Q: The target is putative replication factor A protein 3 from Hamiltosporidium magnivora, possibly just one domain of it: MFINKDSLKNHINETVQIIGKVSRIEPPLIFLNTPEGDIKVTFVNLHKYTKSYICVTGKVQQDLTIQEIHVDHMGDNFDVEVYERIDK

The starting binder is an antibody Fv, numbered sequentially along each chain: VH: EVQLVESGGGLVKPGGSLRLSCAASGFTFSNAFMNWVRQAPGKGLEWVGRITILPGGDPTDYAAPVKGRFTISRDDSKNTLYLQMNSLKSEDTAVYYCTTEYVTADDFEIRSYWGQGTLVTVSS VL: QSVLTQPPSVSGAPGQRVTISCTGSSSNIGGGEEVYWYQQLPGTAPKLIIYGNDDRPSGVPDRFSASKSGPSASLAITGLQAEDEADYYCQSYDGFSKYYQVFGTGTKVTVL

In silico complex, binder last:
């Protein structure tokens, strides 16, 4: 289920999907930039973060960080404007 | 300069135990995922296991042939990775490499460094 | 879940282009997991030459390049030089056991 930062508190202990760009890395965290601000993700594997939107699938923690389960790279053809118009 | 130096290899009989150490320098050890990878003489690379930096005790995972016999640990105060090997078998004979993976903060480049390895020989 | 398949050897003359294939499955490369490439010169430890499917770490010559398509990846070496004679391994991750590194079978590159 795709959600935004403002909805995280409603999904504690649930597996969610968030799309954004990595803005900063402070191991074991990445900061995933979204229109509502940065979301902290505890990463499991290192990923290429240099050019694209990523989709993080992960479990929302009590502190509203996301523990990574899976990362998909959205590729150069990802239409962020369409995605951002979807009510989340 | 990043350096990883393995030690503790040697000759051991089947059923025996051995502890490998990997001294790390030249990077922030506490920010790095650490692996053990082995290579039997004349053969390819085989992943042994990983220790991460995740909250809750630095989770580990292991390849099936070594699970239950090998234990990976780290001591961040000494910048040292360990591999405790118990119940050794002849098929564990290999060069054991300590490896690290991390991402740079400024350009998100993935870096991977390998030590030169330490030979473990399990023979009667 | 299994190994990544590579040809046992490839060869080329100095200055030529060689390619090395790396074939996985839907549980690793085909499922979207990233591909890494390592060079192992004789008597030395492996060195990372490609990460994230197609990126080179600083210091790796641009005559090394790589790509990924579906369950397969490829490493190309152009302008082949004598010092490129080595074993080359691809590596990915298992999509279900996230920590599990999956290595290729290895390819020996011979410079004729």

How does it sit?

A: Structures and outcomes here are computed, not measured, with each mutation's effect inferred from how a model rates the predicted interface. The heavy chain covers a largely hydrophobic target patch that includes Ile25, Pro28, Val44 and Leu46. The light chain meets the target's Asn45, His47, Lys48 and His73. From here on, residues without a chain label are the target's.

Q: What do heavy-chain F108W and light-chain E34D do? The phenylalanine rests on Val22, Ile25 and Tyr49; the glutamate touches His47 and hydrogen-bonds to His73 and the Lys48 backbone.

A: The predicted effect is neutral, so the start remains the current lead. Tryptophan also reaches Ser23, Thr50 and Lys51, while the shorter aspartate loses the hydrogen bonds. Gain and loss may cancel.

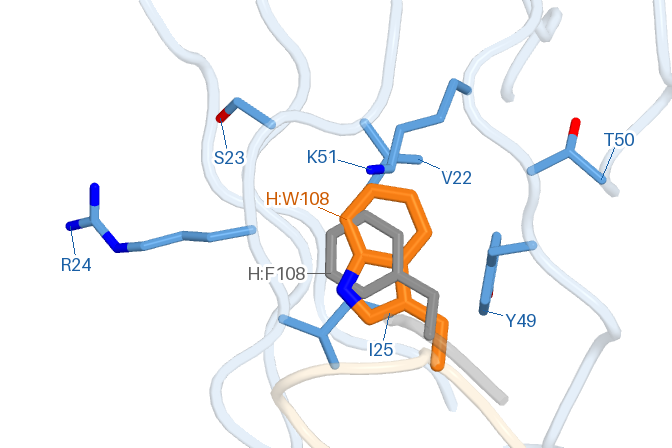
Heavy-chain F108W near target Val22, Ile25 and Tyr49, with the old side chain gray, the new orange and target residues blue. Each close-up shows one of several predicted models, with close polar atoms joined by dashes; the text goes by what most predictions agree on, which may be fewer bonds.

Q: And heavy-chain T52S with light-chain Y93K? The threonine has no steady contact, and the tyrosine lies against Asn45.

A: The calculation strongly favors this variant, which becomes the current lead. Serine makes no steady contact either, and lysine stays against Asn45. Heavy-chain Phe33 and Glu101 now touch Leu46, although light-chain hydrogen bonds to Leu46 and His70 disappear. The benefit may be indirect, through loops resettling.

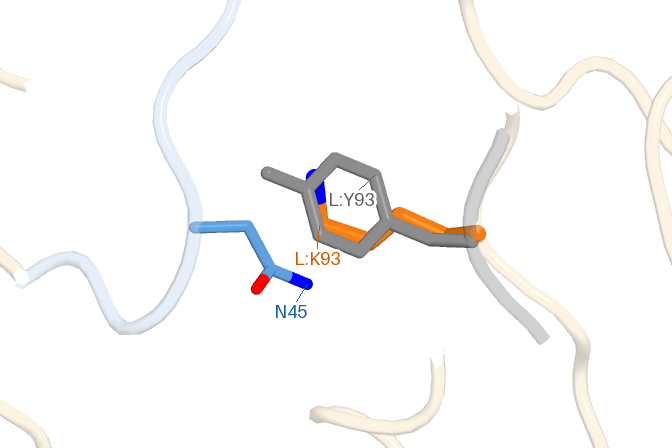
Light-chain Y93K beside target Asn45.

Q: What about heavy-chain G56I and A105E? The glycine has no steady contact, and the alanine only grazes Ile25.

A: They are predicted to improve binding, and both join the current lead. Isoleucine covers Pro28 and Val44, and glutamate reaches Pro27. The larger side chains probably bury more hydrophobic surface.

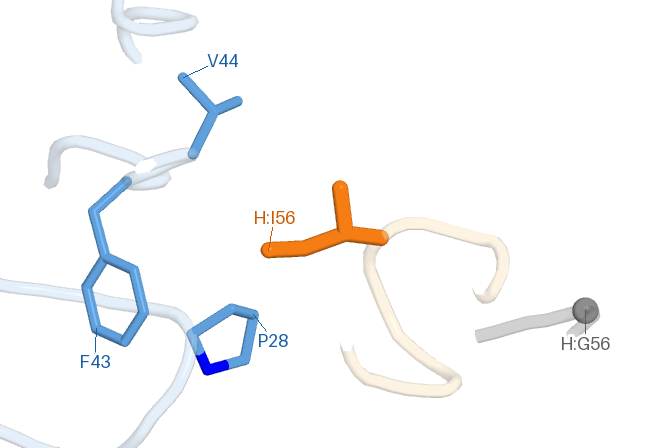
Heavy-chain G56I near target Pro28, Phe43 and Val44, with the old binder laid onto the new pose.

Q: Suppose heavy-chain I56N replaces that isoleucine on Pro28 and Val44, alongside light-chain K98R? The lysine touches Ile69 and makes backbone hydrogen bonds with it and Asn45.

A: The predicted effect is negative. Asparagine trades its packing for a hydrogen bond to the Phe43 backbone. Arginine keeps the Asn45 bond but leaves Ile69 for Val44. Either exchange could be costly.

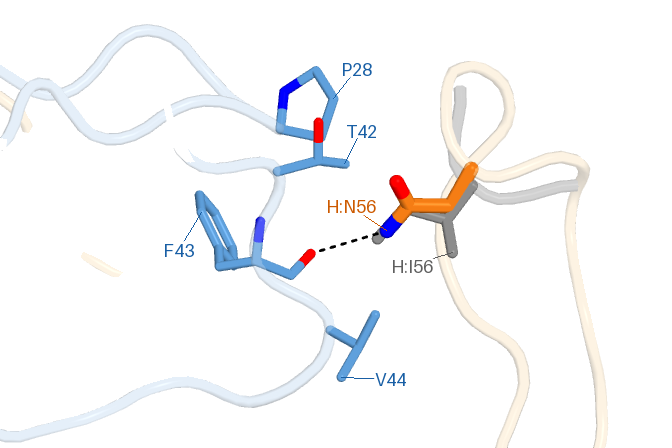
Heavy-chain I56N near target Pro28, Phe43 and Val44.

Q: How do heavy-chain R50Y and V103T fare? The arginine hydrogen-bonds to Asn45 and the Val44 backbone; the valine sits against Ile25, Leu46 and Tyr49.

A: They are predicted to impair binding severely. Tyrosine loses the Asn45 bond, threonine loses Tyr49, and heavy-chain Phe33 and Glu101 leave Leu46. Threonine's hydroxyl probably suits this oily patch poorly, though the missing bond may matter as much.

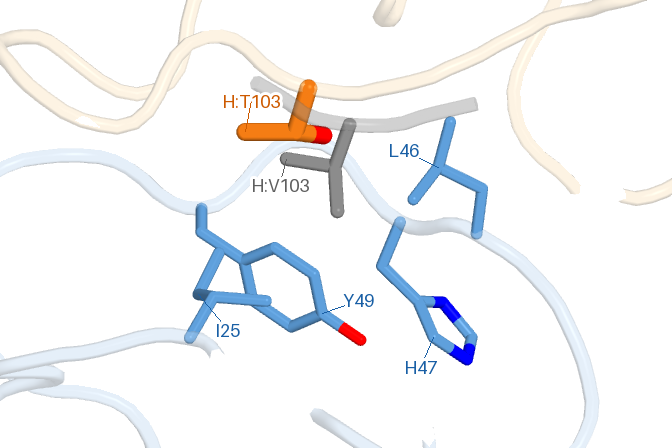
Heavy-chain V103T among target Ile25, Leu46 and Tyr49.

Q: And heavy-chain N31S with E101H, where the asparagine touches Pro27 and the glutamate Leu46?

A: The calculation strongly disfavors them. Serine keeps Pro27, but histidine hardly reaches Leu46, and heavy-chain Phe33 and Val103 lose Leu46 and Tyr49 respectively. The ring may disturb the surrounding packing.

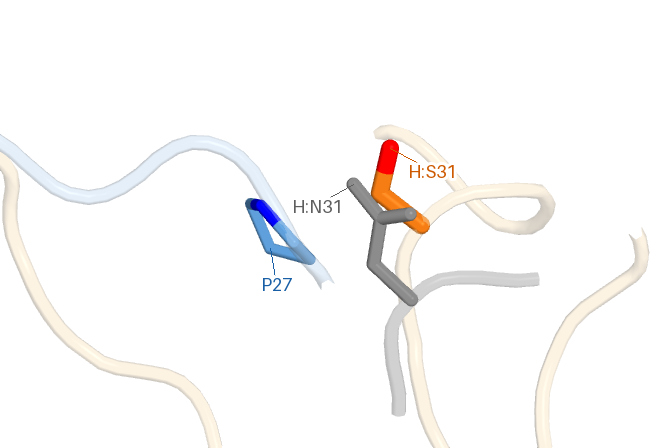
Heavy-chain N31S beside target Pro27.

Q: What of heavy-chain I53V and light-chain E34L? The isoleucine rests on Pro28; the glutamate now hydrogen-bonds to His47, His73 and the Lys48 backbone.

A: The predicted effect is strongly negative. Valine retains Pro28, whereas leucine only leans on His47. Lacking a carboxylate, it cannot accept those hydrogen bonds, a likely cost.

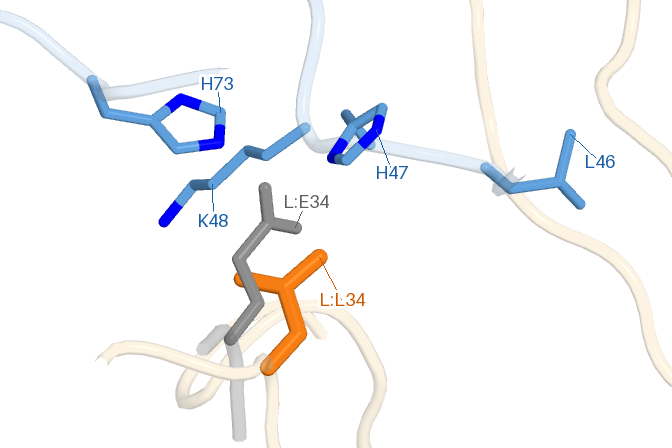
Light-chain E34L near target His47, Lys48 and His73.

Q: What happens with heavy-chain N31Y and light-chain D55Q? The asparagine touches Pro27, and the aspartate forms salt bridges with Lys48 and Lys51.

A: Predicted binding is essentially unchanged, and the current lead stays. Tyrosine keeps Pro27, and glutamine touches Lys48 without the bridges. These may contribute little, as is common when water competes for charges.

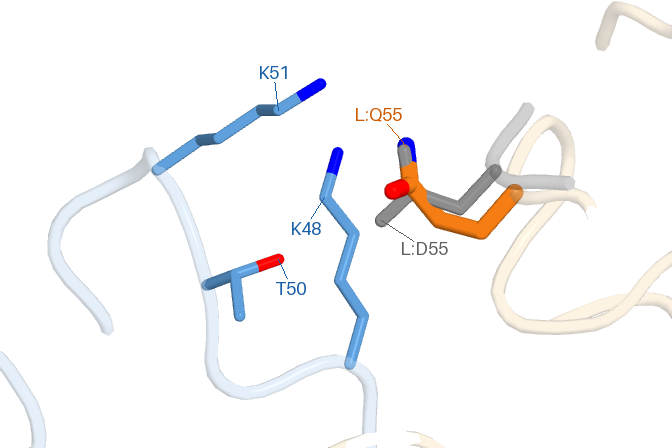
Light-chain D55Q near target Lys48 and Lys51.

Q: And heavy-chain E101M with E105L, replacing the glutamates on Leu46 and Pro27?

A: The calculation disfavors the pair. Methionine keeps Leu46 and leucine adds Ile25, but heavy-chain Val103 loses Tyr49 and heavy-chain Ile110 loses Leu46. The added hydrophobic groups may unsettle the loop.

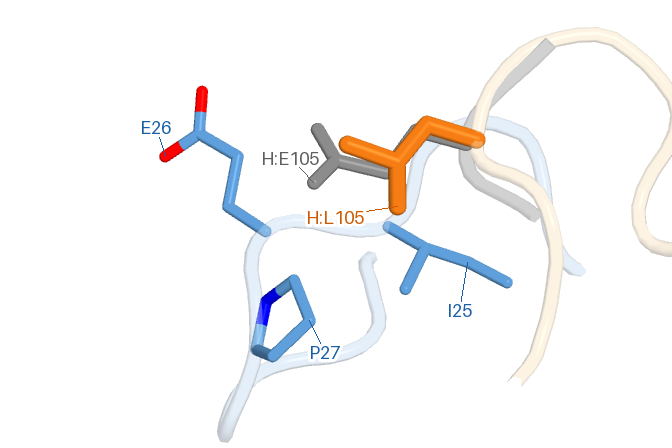
Heavy-chain E105L near target Ile25 and Pro27.

Q: How about heavy-chain E105K and light-chain K93I? The glutamate lies on Pro27, the lysine on Asn45.

A: They are predicted to impair binding. The new lysine merely brushes Ile25 and Pro27, isoleucine keeps Asn45, and heavy-chain Glu101 leaves Leu46. Looser packing may be responsible.

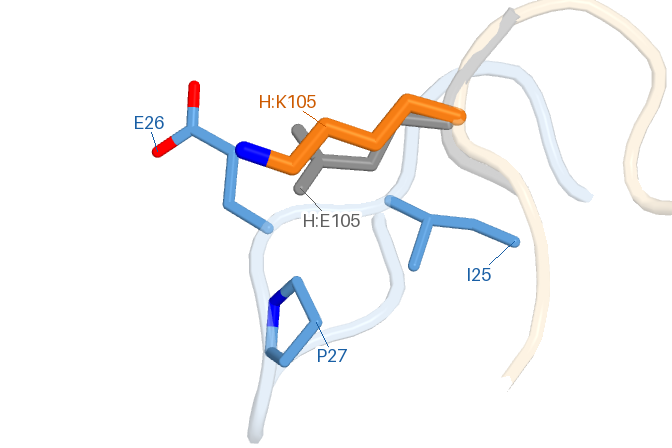
Heavy-chain E105K near target Ile25 and Pro27.

Q: What do light-chain E33R and D54L do? The glutamate grazes His70, and the aspartate forms a salt bridge with Lys48.

A: The predicted effect is negative. Arginine gains a hydrogen bond to His70, but leucine scarcely meets Lys48, and light-chain Asp55 loses its Lys51 bridge. Removing negative charge near these lysines plausibly outweighs the new bond.

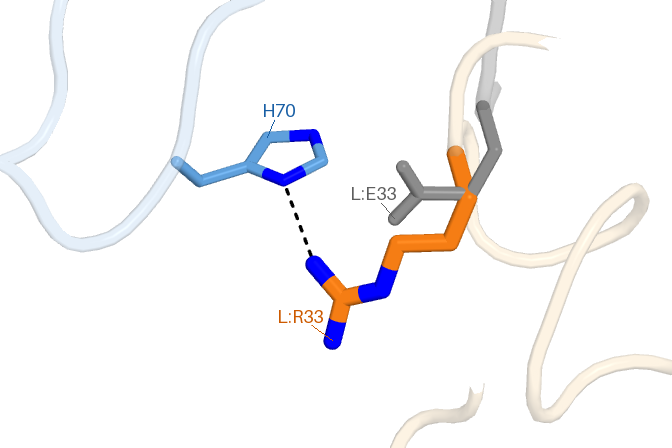
Light-chain E33R beside target His70.

Q: And heavy-chain F108Y with light-chain D55L? The phenylalanine now spans Val22 to Ile25 plus Thr50; the aspartate bridges Lys48 and Lys51.

A: This variant is disfavored by the calculation. Tyrosine hydrogen-bonds to the Ser23 and Arg24 backbone, and leucine touches both lysines without bridging. Since losing those bridges is tolerated with glutamine, burying the hydroxyl or placing leucine among charges may be the cost.

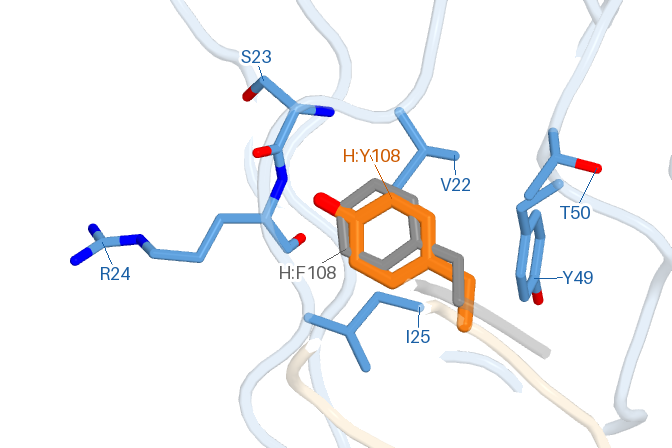
Heavy-chain F108Y near target Ser23, Arg24 and Ile25.

Q: What about heavy-chain D107H and light-chain D55W? The first aspartate skims Thr50, and the second bridges Lys48 and Lys51.

A: The calculation has no clear preference, so neither is kept. Histidine remains marginal, while tryptophan and light-chain Tyr51 lie against Lys48. Aromatic packing along the lysine may offset the lost bridges.

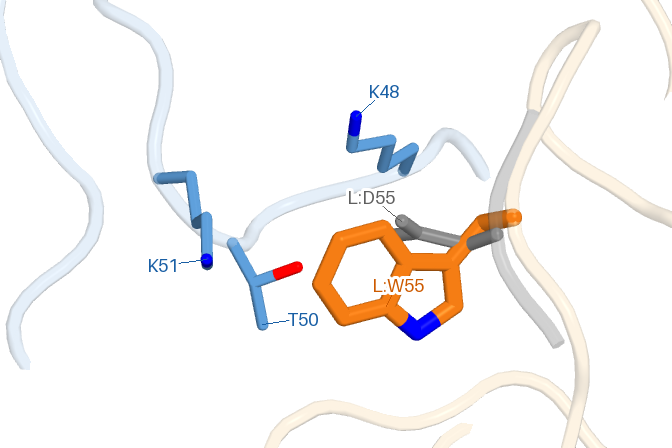
Light-chain D55W near target Lys48 and Lys51.

Q: How do heavy-chain I110V and light-chain G31D fare? The isoleucine contacts Leu46 and His47; the glycine is just within reach of His70.

A: They are predicted to impair binding greatly. Valine, a carbon shorter, loses Leu46 and hardly touches His47, while aspartate gains nothing. A gap beside Leu46 is a plausible cause, though replacing glycine could also strain its loop.

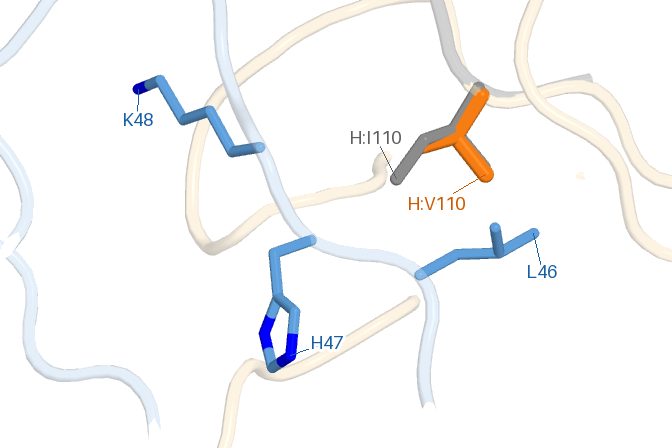
Heavy-chain I110V near target Leu46 and His47.

Q: And heavy-chain I53V with light-chain E34I, replacing the isoleucine on Pro28 and the glutamate bonded to His47, Lys48 and His73?

A: The calculation strongly disfavors them, and the pose moves. Valine touches Pro27 and Pro28; isoleucine meets Asn45 and His47 without hydrogen bonds. Losing the polar anchor may explain it, but both hydrophobic replacements of this glutamate come with heavy-chain I53V, so the causes cannot be separated.

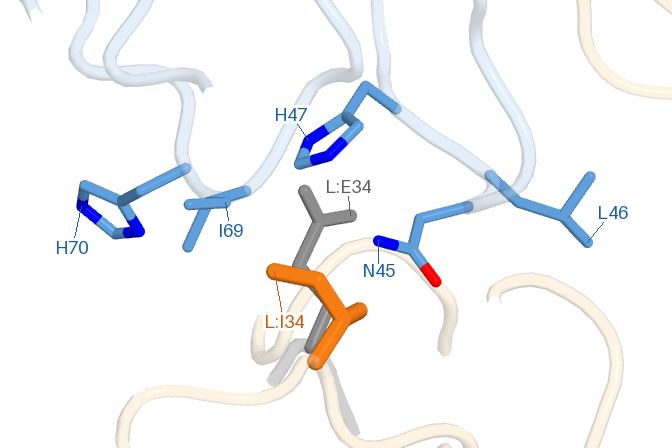
Light-chain E34I near target Asn45 and His47, with the old binder laid onto the new pose.

Q: What of heavy-chain N31K and I53L? The asparagine touches Pro27, the isoleucine Pro28.

A: The predicted effect is positive, making this the current lead. Lysine stays on Pro27, leucine spans Pro27, Pro28 and Phe43, and heavy-chain Leu54 gains Pro28. Leucine's branching, farther from the backbone, may fit this surface better, though lysine could contribute.

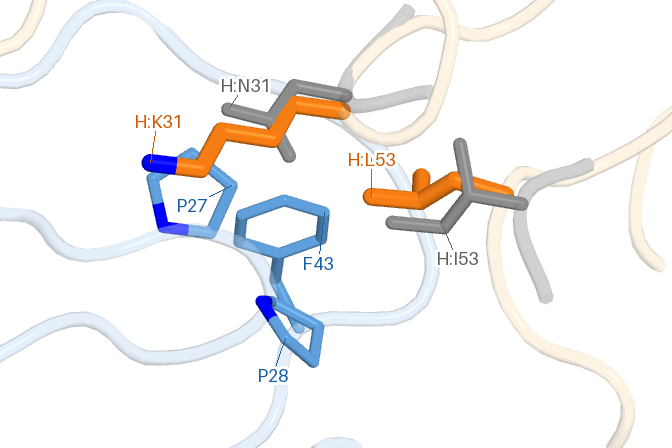
Heavy-chain I53L and N31K near target Pro27, Pro28 and Phe43.

Q: And heavy-chain F33Y with F108Q? The first phenylalanine contacts Phe43, Asn45 and Leu46, the second Val22 to Ile25 and Thr50.

A: The predicted effect is strongly negative, and the binder repositions. Tyrosine adds a hydrogen bond to the Phe43 backbone, but glutamine retains only Ile25. Losing a broad aromatic face probably matters, although the tyrosine may share responsibility.

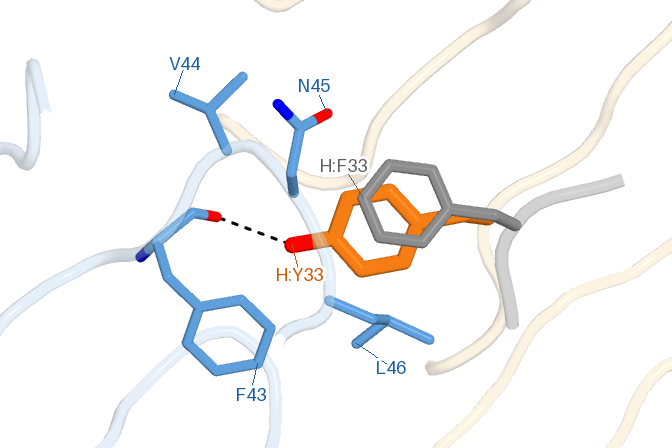
Heavy-chain F33Y near target Phe43, Val44 and Leu46.

Q: Which design comes out best?

A: The one carrying heavy-chain N31K, T52S, I53L, G56I and A105E with light-chain Y93K. It is strongly favored over the start, and its interface is predicted confidently: VH: EVQLVESGGGLVKPGGSLRLSCAASGFTFSKAFMNWVRQAPGKGLEWVGRISLLPIGDPTDYAAPVKGRFTISRDDSKNTLYLQMNSLKSEDTAVYYCTTEYVTEDDFEIRSYWGQGTLVTVSS VL: QSVLTQPPSVSGAPGQRVTISCTGSSSNIGGGEEVYWYQQLPGTAPKLIIYGNDDRPSGVPDRFSASKSGPSASLAITGLQAEDEADYYCQSKDGFSKYYQVFGTGTKVTVL

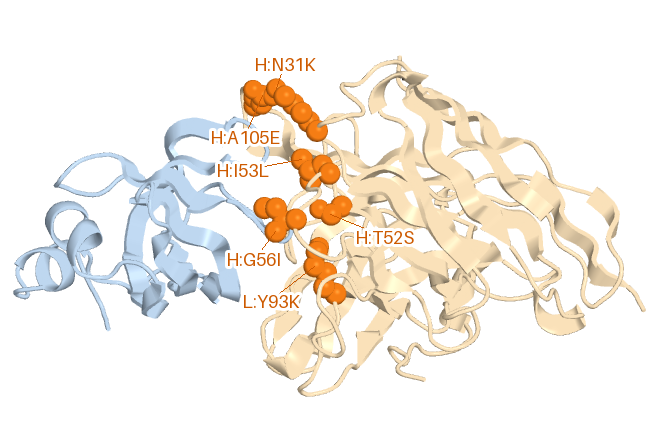
The final complex, with the target pale blue, the binder pale orange and side chains that differ from the start as orange spheres.

Q: What does this target want from a binder?

A: The predictions favor close hydrophobic packing with a few polar anchors, though paired mutations leave individual contributions uncertain. On the heavy chain, that means Phe33, Val103 and Ile110 around Leu46, Leu53 over Pro27, Pro28 and Phe43, and a broad aromatic at 108 along Val22 to Ile25. Heavy-chain Glu101 and Glu105 fare better than the replacements tried, and heavy-chain Arg50 supplies a hydrogen bond to Asn45. Heavy-chain Ser52 and Ile56 and light-chain Lys93 belong to favored pairs, though the first two show no steady contact in the final model.

On the light chain, the calculation favors Glu34 reaching His73 and the Lys48 backbone, and Asp54 pairing with Lys48, while position 55 is more tolerant. It argues against shrinking the hydrophobic contacts, making them polar, or replacing those acidic anchors with hydrophobic side chains.